Mutating a minibinder against a cyanobacterial DUF2808 domain-containing protein

The target sequence is MNSLLVKGLSALAIATSSFSLAMPIAQAQIEVGVSTPIVSNAGTLNRGNDHFVEVAVNGDMPLSRIRIQCVTFHELESVRVVDADTGANIPHSIAYEFETFTVTFDESIPVGKEIQIIMEDSRVRGRKDGLTVPYQVFATYPELGNEIPIGTALIRIPEATNR

The 68-residue binder starts as SLLEELREEFKKYLAEEKGVKVESDEDFMKGYQEDREKFKELFKEYPEIDPLEAQKEFYDVFEPFINQ

Predicted structure:
């Protein structure tokens, strides 16, 4: 039994409070030694038109759900999810919401696997070439009601080199 | 339209709960950027609105303010 997985990382909370020389920061308590999924890579495909985030399923618990929060003015046409090593489609469903989406896997992704989430035909309106676009990535464990931040993917939009 | 109703509901929230009166599109965008989670919560009350299309309409209105 994976006793470490669901004890989880508490949500990190930073509270700024009254002025003092030594200010205690209210932090969610983090249990040392628990491994979580992590953002392991990010980049572009299809001449910069597609943005991808890779997630390594570390820890003791299979991954069932991922949420990605996009920046304002971000558009996309669709999302695909594949095995990062083989390119094989990973069965899933997508729930789109305003400037965010959630991928729910038909079967939880085993520990040790790496997946690639591809945001097809991504663009950020009114942005110049060379912009870095952040994507906040969360693992969600419905049984626990917890959402765990697992990283921010930073994707640089390629600069136009012609002309 | 349903998106206009949602925006009016968000304006009402800002006025009643935050004390912020929205008098312009710029005011609306500032309120949205400060409380995206509340807007998304209200958005769930309008399941008929396609999120991807609503984003395009929203961005059409607010694109002039991106570089200000």
């Amino acid at each position: 039994m994976n006793s470490l997985l669901v004890k989880g990382l508490s949500a990190l909370a930073i509270a700024t409070s009254s002025f003092s020389l030594a200010m205690p920061i209210a932090q969610a308590q983090i249990e040392v030694g628990v491994s979580t999924p992590i953002v392991s890579n990010a980049g572009t495909l299809n001449r910069g038109n597609d943005h991808f985030v890779e997630v390594a399923v570390n820890g003791d618990m299979p991954l069932s759900r991922i949420r990605i929060q996009c920046v304002t003015f971000h558009e996309l046409e669709s999302v695909r999810v594949v095995d990062a090593d083989t390119g094989a489609n990973i069965p899933h469903s997508i729930a789109y919401e305003f400037e965010t989406f959630t991928v729910t896997f038909d079967e939880s992704i085993p520990v040790g696997k790496e997946i690639q989430i591809i945001m097809e035909d991504s663009r950020v309106r009114g942005r110049k070439d060379g912009l870095t676009v952040p994507y906040q990535v969360f693992a969600t464990y419905p049984e626990l009601g917890n959402e765990i931040p697992i990283g921010t993917a930073l994707i640089r939009i390629p600069e136009a080199t012609n002309r | 339209s349903l998106l206009e109703e949602l925006r009016e509901e968000f304006k009402k929230y800002l006025a009643e709960e935050k004390g912020v009166k929205v008098e312009s599109d710029e005011d609306f965008m500032k309120g949205y950027q400060e409380d995206r989670e509340k807007f998304k919560e209200l958005f769930k009350e309008y399941p008929e609105i396609d999120p991807l299309e609503a984003q395009k309409e929203f961005y059409d209105v607010f694109e002039p303010f991106i570089n200000q």

The site spans target residues 69 to 77 and 96 to 100, part strand and part loop, plus a loop carrying Arg125 and Gly126. It mixes aromatic side chains (Phe73, Tyr96, Phe98) with acidic ones (Glu75, Glu77, Glu97, Glu99), and the binder meets it with helices 2, 3 and 4. Every structure and outcome here is predicted, and nothing is measured. Mutations are always in the binder, and each mutant is compared with the working design, the best so far.

If we introduce L52E, should we expect the binder to improve? No, expect a steep decline. Leu52, on helix 4, rests against the target's Leu76 and Tyr96, whereas the mutant has no reliable pose. A carboxylate probably suits neither that hydrophobic patch nor the glutamates around it.

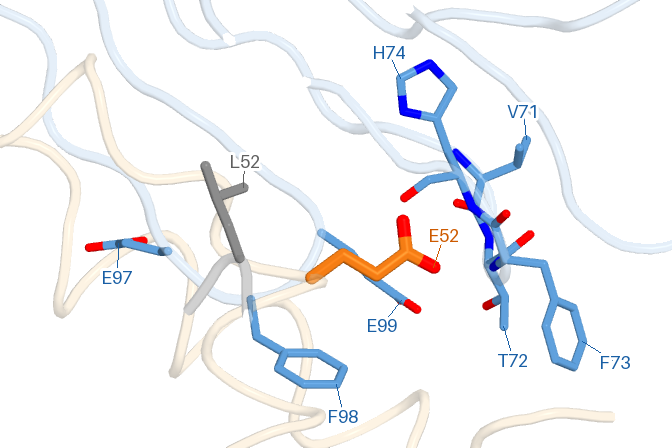
L52E overlaid on the earlier pose, with the old side chain gray, the new one orange and target residues, including Phe73, His74 and Phe98, blue. Here and below, any dashes link polar atoms that lie close in one sampled model; the text goes by what most predictions agree on, which may be fewer bonds.

How should the F39Y, P51S, Y59F mutant rank in predicted binding? Far below the working design. Binder Phe39 normally touches target Phe98, Pro51 lies against Tyr96 and Glu97, and Tyr59 hydrogen-bonds to Glu99 and the Phe73 backbone. The mutations add a hydroxyl, remove a rigid ring and delete a hydroxyl, respectively. No dependable pose emerges, and the blame cannot be divided.

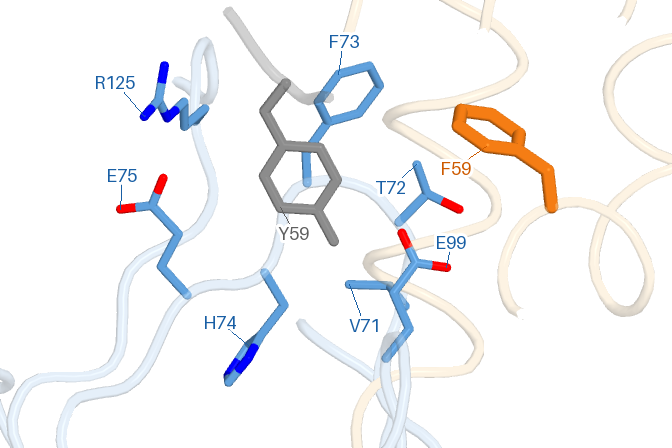
Y59F overlaid on the earlier pose, near target Phe73, Glu99 and Arg125.

What impact would L52R, Y59N and E63D together have on binding? Negligible, most likely. Binder Arg52 gives up target Leu76 but keeps Tyr96 and hydrogen-bonds to the Glu77 backbone. Asn59 retains the Phe73 backbone bond and exchanges Glu99 for Glu75. Asp63 trades the Arg125 salt bridge for a bond to the Gly126 backbone. These new polar contacts may offset the losses.

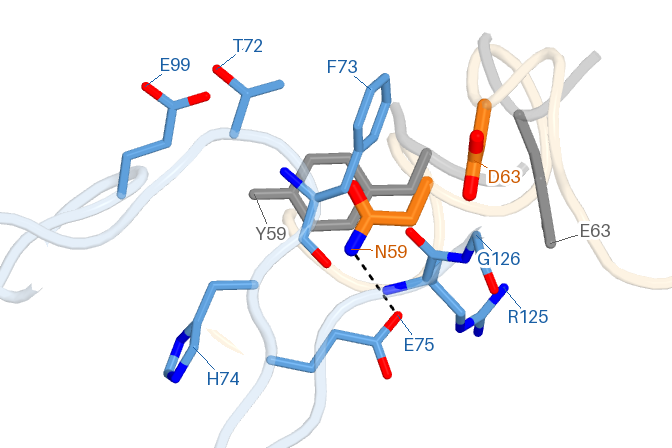
Y59N and E63D with target Phe73, Glu75, Arg125 and Gly126.

Does Y59W make the binder stick better? No, predicted binding stays roughly where it was. Tryptophan loses both of tyrosine's hydrogen bonds, but forms one to the target's His74 backbone and still covers Thr72, Phe73, Glu99 and Arg125, now adding Phe98. Another large aromatic ring with a donor group seems to serve equally well.

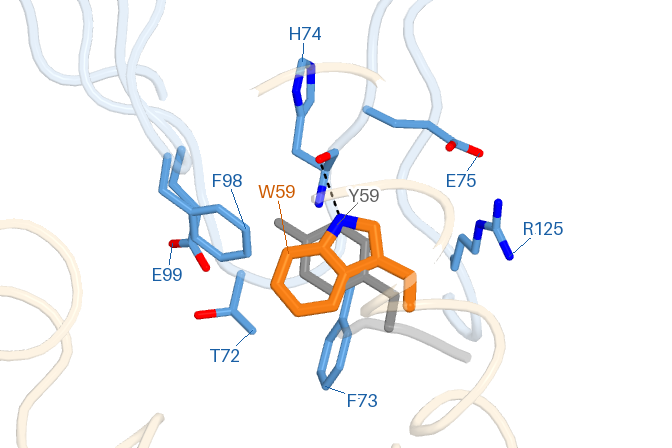
Y59W among target Phe73, His74, Phe98 and Glu99.

Is the Y32G, R36E, L52I mutant a better binder than the working design? No, it is predicted to be far poorer, with no trustworthy pose. Glycine removes a helix 2 ring that touches target Phe98 and hydrogen-bonds to Glu99. Glu36 puts a negative charge where arginine pairs with Glu99, and Ile52 changes the shape facing Leu76 and Tyr96. Any of these could contribute.

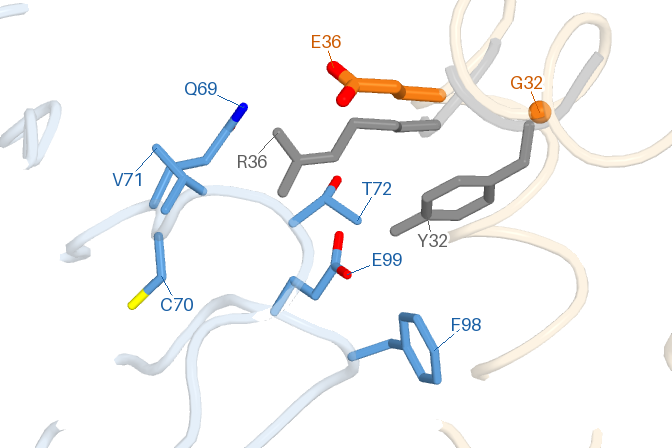
R36E and Y32G overlaid on the earlier pose, near target Cys70, Phe98 and Glu99.

What is the predicted consequence of E37D? Essentially unaltered binding. Glu37, on helix 3, only grazes the target's Gln69, and the shorter aspartate makes no lasting contact, so little appears to be at stake.

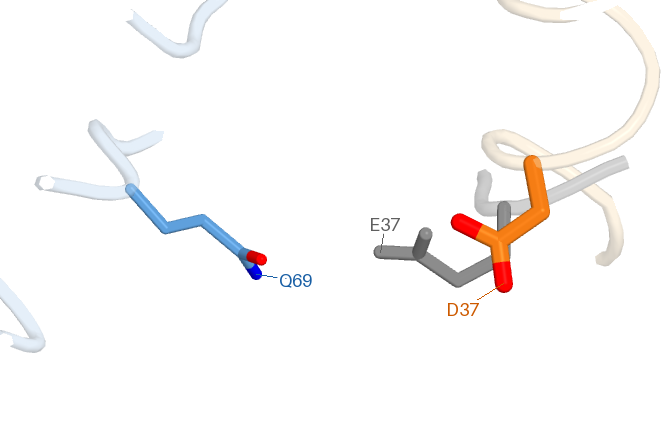
E37D beside target Gln69.

Should we expect K40L to improve the binder? No, expect a decline. Both side chains touch target Phe98 from helix 3, but leucine has no charge and cannot hydrogen-bond. Binder Tyr59 also loses its bonds to Glu99 and the Phe73 backbone, gaining one to the Arg125 backbone. Position 40 may need a long side chain with a polar tip.

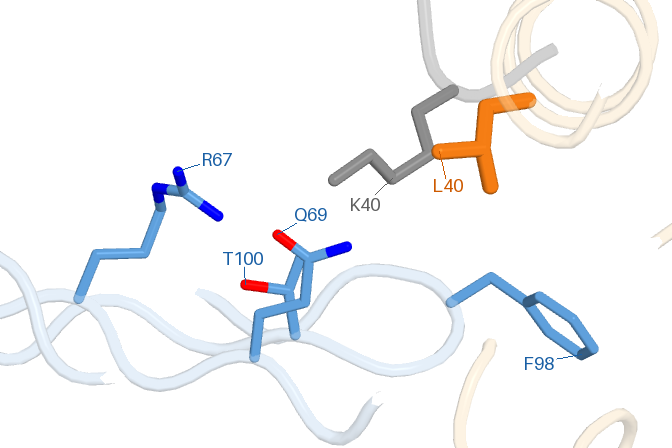
K40L with target Arg67, Gln69, Phe98 and Thr100.

Where should F39W, Q55K and K56Q together place the binder? Below the working design in predicted binding. Trp39 still meets target Phe98. Lys55 keeps glutamine's hydrogen bond to the His74 backbone, but its other backbone partner shifts from Glu99 to Phe98. Gln56 only brushes Glu75, where lysine packs. Binder Tyr32 and Tyr59 also lose contacts with Glu99, so a looser hold there may be the cost, though no single mutation can be blamed.

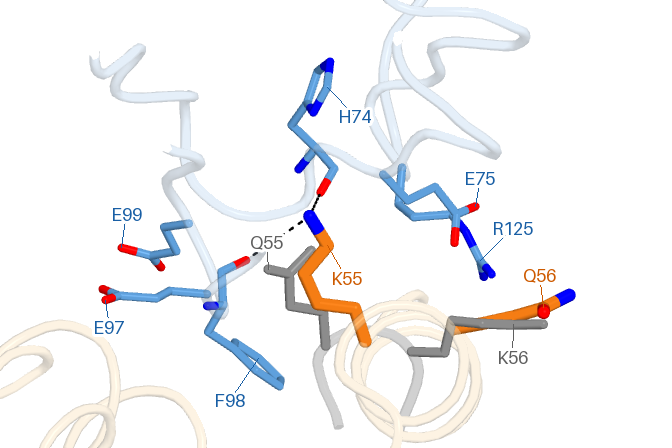
Q55K and K56Q near target His74, Glu75, Phe98 and Glu99.

How would you describe the impact of K40R on binding? Positive, most likely. Where lysine only leans on target Phe98, arginine hydrogen-bonds to Gln69 and lies against Glu97 and Thr100. Its broad guanidinium group apparently gains enough to outweigh the like charge of the target's nearby Arg67. The working design now includes K40R.

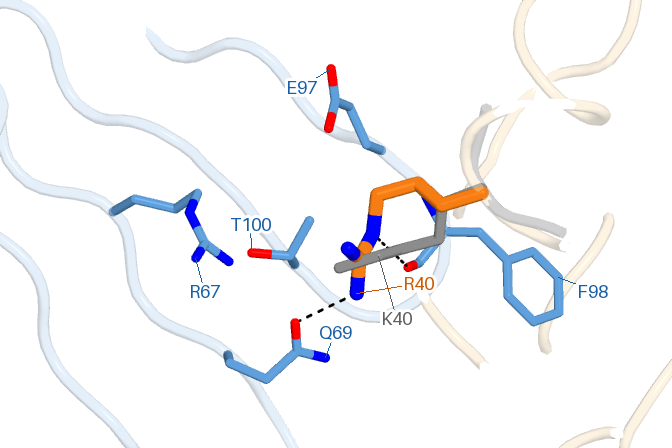
K40R with target Arg67, Gln69, Glu97 and Thr100.

Do E4K, E9H and I49L together help the binder hold on? Yes, they are predicted to improve binding, and all three are kept. Positions 4 and 9 on helix 1 and position 49 in a loop make no stable target contact before or after, so contacts do not explain the gain. Shedding negative charge might suit an acidic site, but that is conjecture.

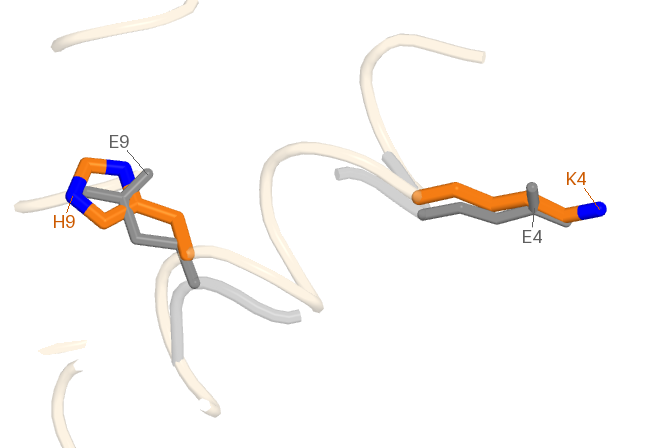
E4K and E9H, with no target residue close enough to draw.

Is the Q33I, E53K, V61E mutant the better binder? No, it is predicted to be poorer. Ile33, on helix 2, gains a contact with target Phe73, and binder Arg36 gains a hydrogen bond to Thr72, while positions 53 and 61 on helix 4 stay clear of the target. These contacts leave the decline unexplained.

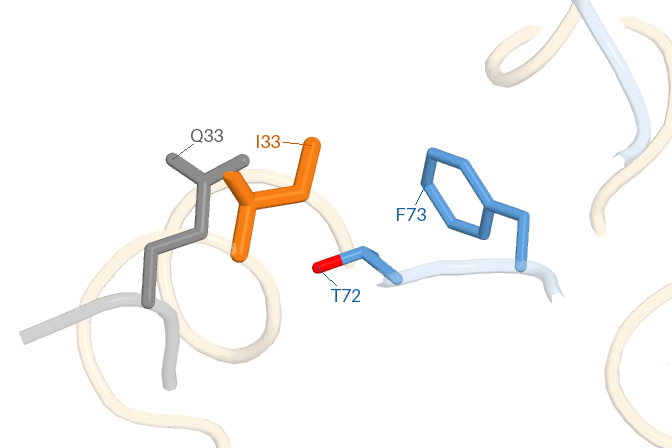
Q33I beside target Thr72 and Phe73.

What does V61E alone do to binding? The prediction is essentially unchanged. Neither side chain has a lasting contact with the target. Elsewhere, gains such as a bond from binder Gln33 to target Thr72 accompany losses such as the salt bridge from Glu63 to Arg125. The previous decline therefore probably involves Q33I or E53K, alone or in combination with other mutations in that set.

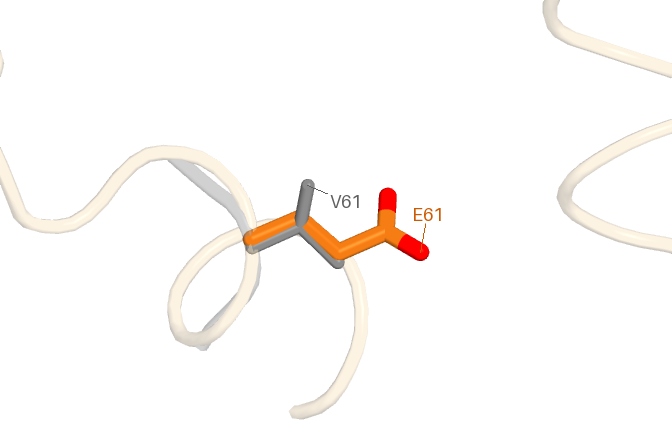
V61E, with no target residue close enough to draw.

If we introduce P51Q, is improvement expected? No, expect a large decline. Pro51, on helix 4, fits against target Tyr96 and Glu97, while glutamine retains only Tyr96. A new salt bridge from binder Lys44 to Glu97 does not compensate. Proline's compact ring probably supplies both a close fit and local rigidity.

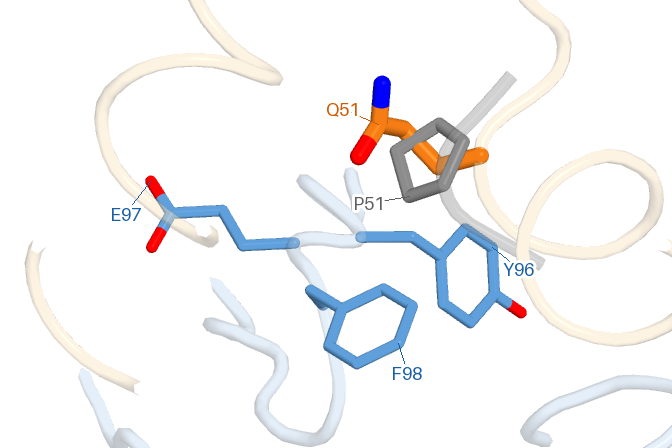
P51Q with target Tyr96, Glu97 and Phe98.

How should L52F rank in predicted binding? Below the working design. Phenylalanine touches the same target residues, Leu76 and Tyr96, but binder Gln55 loses its bond to the His74 backbone and Lys56 loses both Glu75 and Glu77. The bulky ring may nudge helix 4 out of place.

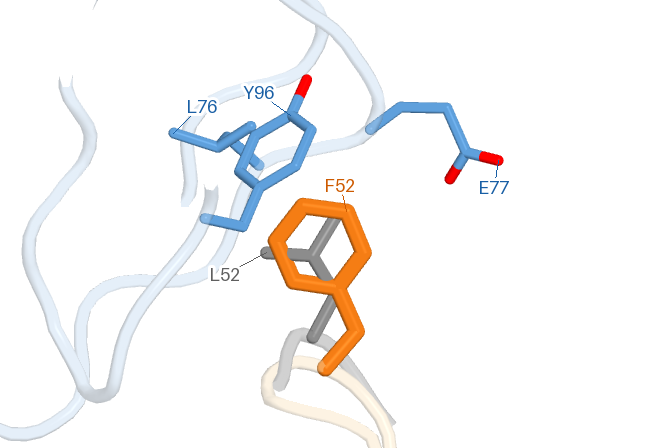
L52F with target Leu76, Glu77 and Tyr96.

What impact would R36Q have on binding? Probably a positive one, and the mutation joins the working design. Arg36, on helix 3, forms a salt bridge with target Glu99 and a hydrogen bond to the Cys70 backbone. Glutamine replaces both with a bond to Thr72, and the backbone of binder Lys56 gains one to Arg125. The smaller, neutral amide may let the binder settle more comfortably, which suggests that a salt bridge is not always worth keeping.

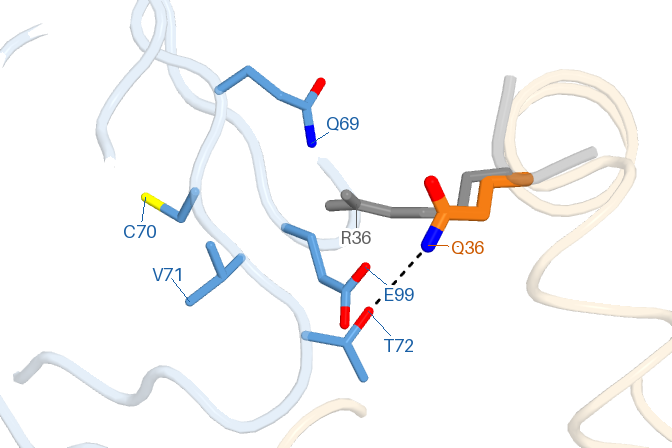
R36Q with target Cys70, Thr72 and Glu99.

Does Q55E make the binder stick better? No, predicted binding is far worse. Gln55, on helix 4, hydrogen-bonds to the backbones of target His74 and Glu99. Glutamate has nearly the same shape but keeps only the Glu99 bond. It cannot donate a hydrogen bond as the amide does, and its charge sits against acidic Glu99, which plausibly explains the drop.

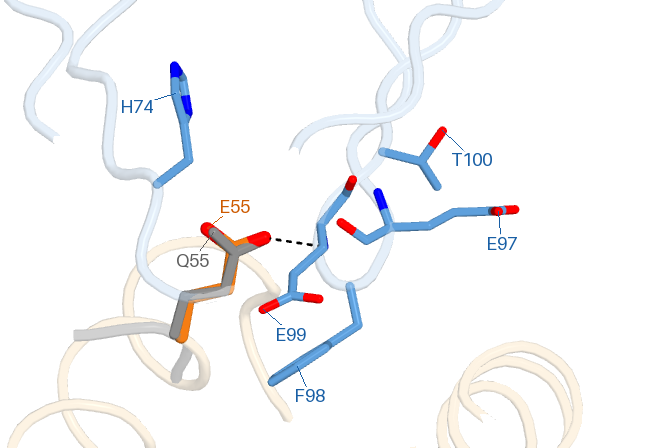
Q55E among target His74, Phe98 and Glu99.

The best design overall carries E4K, E9H, R36Q, K40R and I49L. It is predicted to bind far better than the start, with a confidently modelled interface, and its sequence is SLLKELREHFKKYLAEEKGVKVESDEDFMKGYQEDQEKFRELFKEYPELDPLEAQKEFYDVFEPFINQ

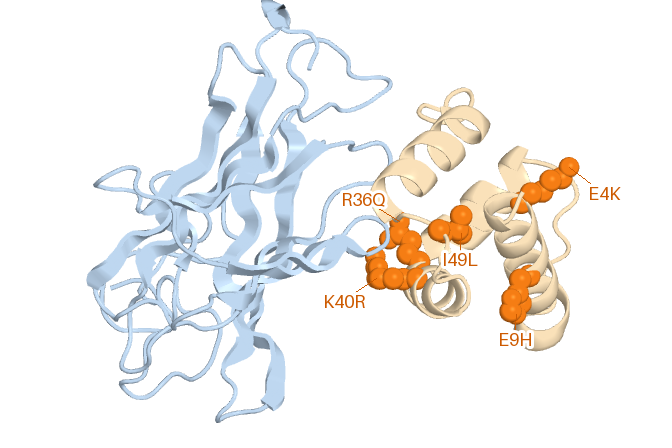
The final complex, with the target pale blue, the binder pale orange and the side chains that differ from the start as orange spheres.

The predictions favor a binder that surrounds target Phe98 with aromatic rings (Tyr32, Phe39, Phe43, Phe58) and covers Phe73 with Met29, Tyr59, Phe62 and Ile66, though most of these are never varied alone. On helix 4 they favor Pro51 and Leu52 against Tyr96, a neutral Gln55 linking the His74 and Glu99 backbones, and tyrosine or tryptophan at 59. On helix 3 they favor glutamine at 36 for Thr72 and arginine at 40 for Gln69 and Thr100. At the rim, the model pairs binder Lys56 with target Glu77, and Asp60 and Glu63 with Arg125.

The predictions argue against glutamate at 52 or 55, phenylalanine at 52, glutamine at 51 and leucine at 40. Above all, they suggest keeping the close fit at Tyr96 and keeping new negative charge away from the acidic centre of the site.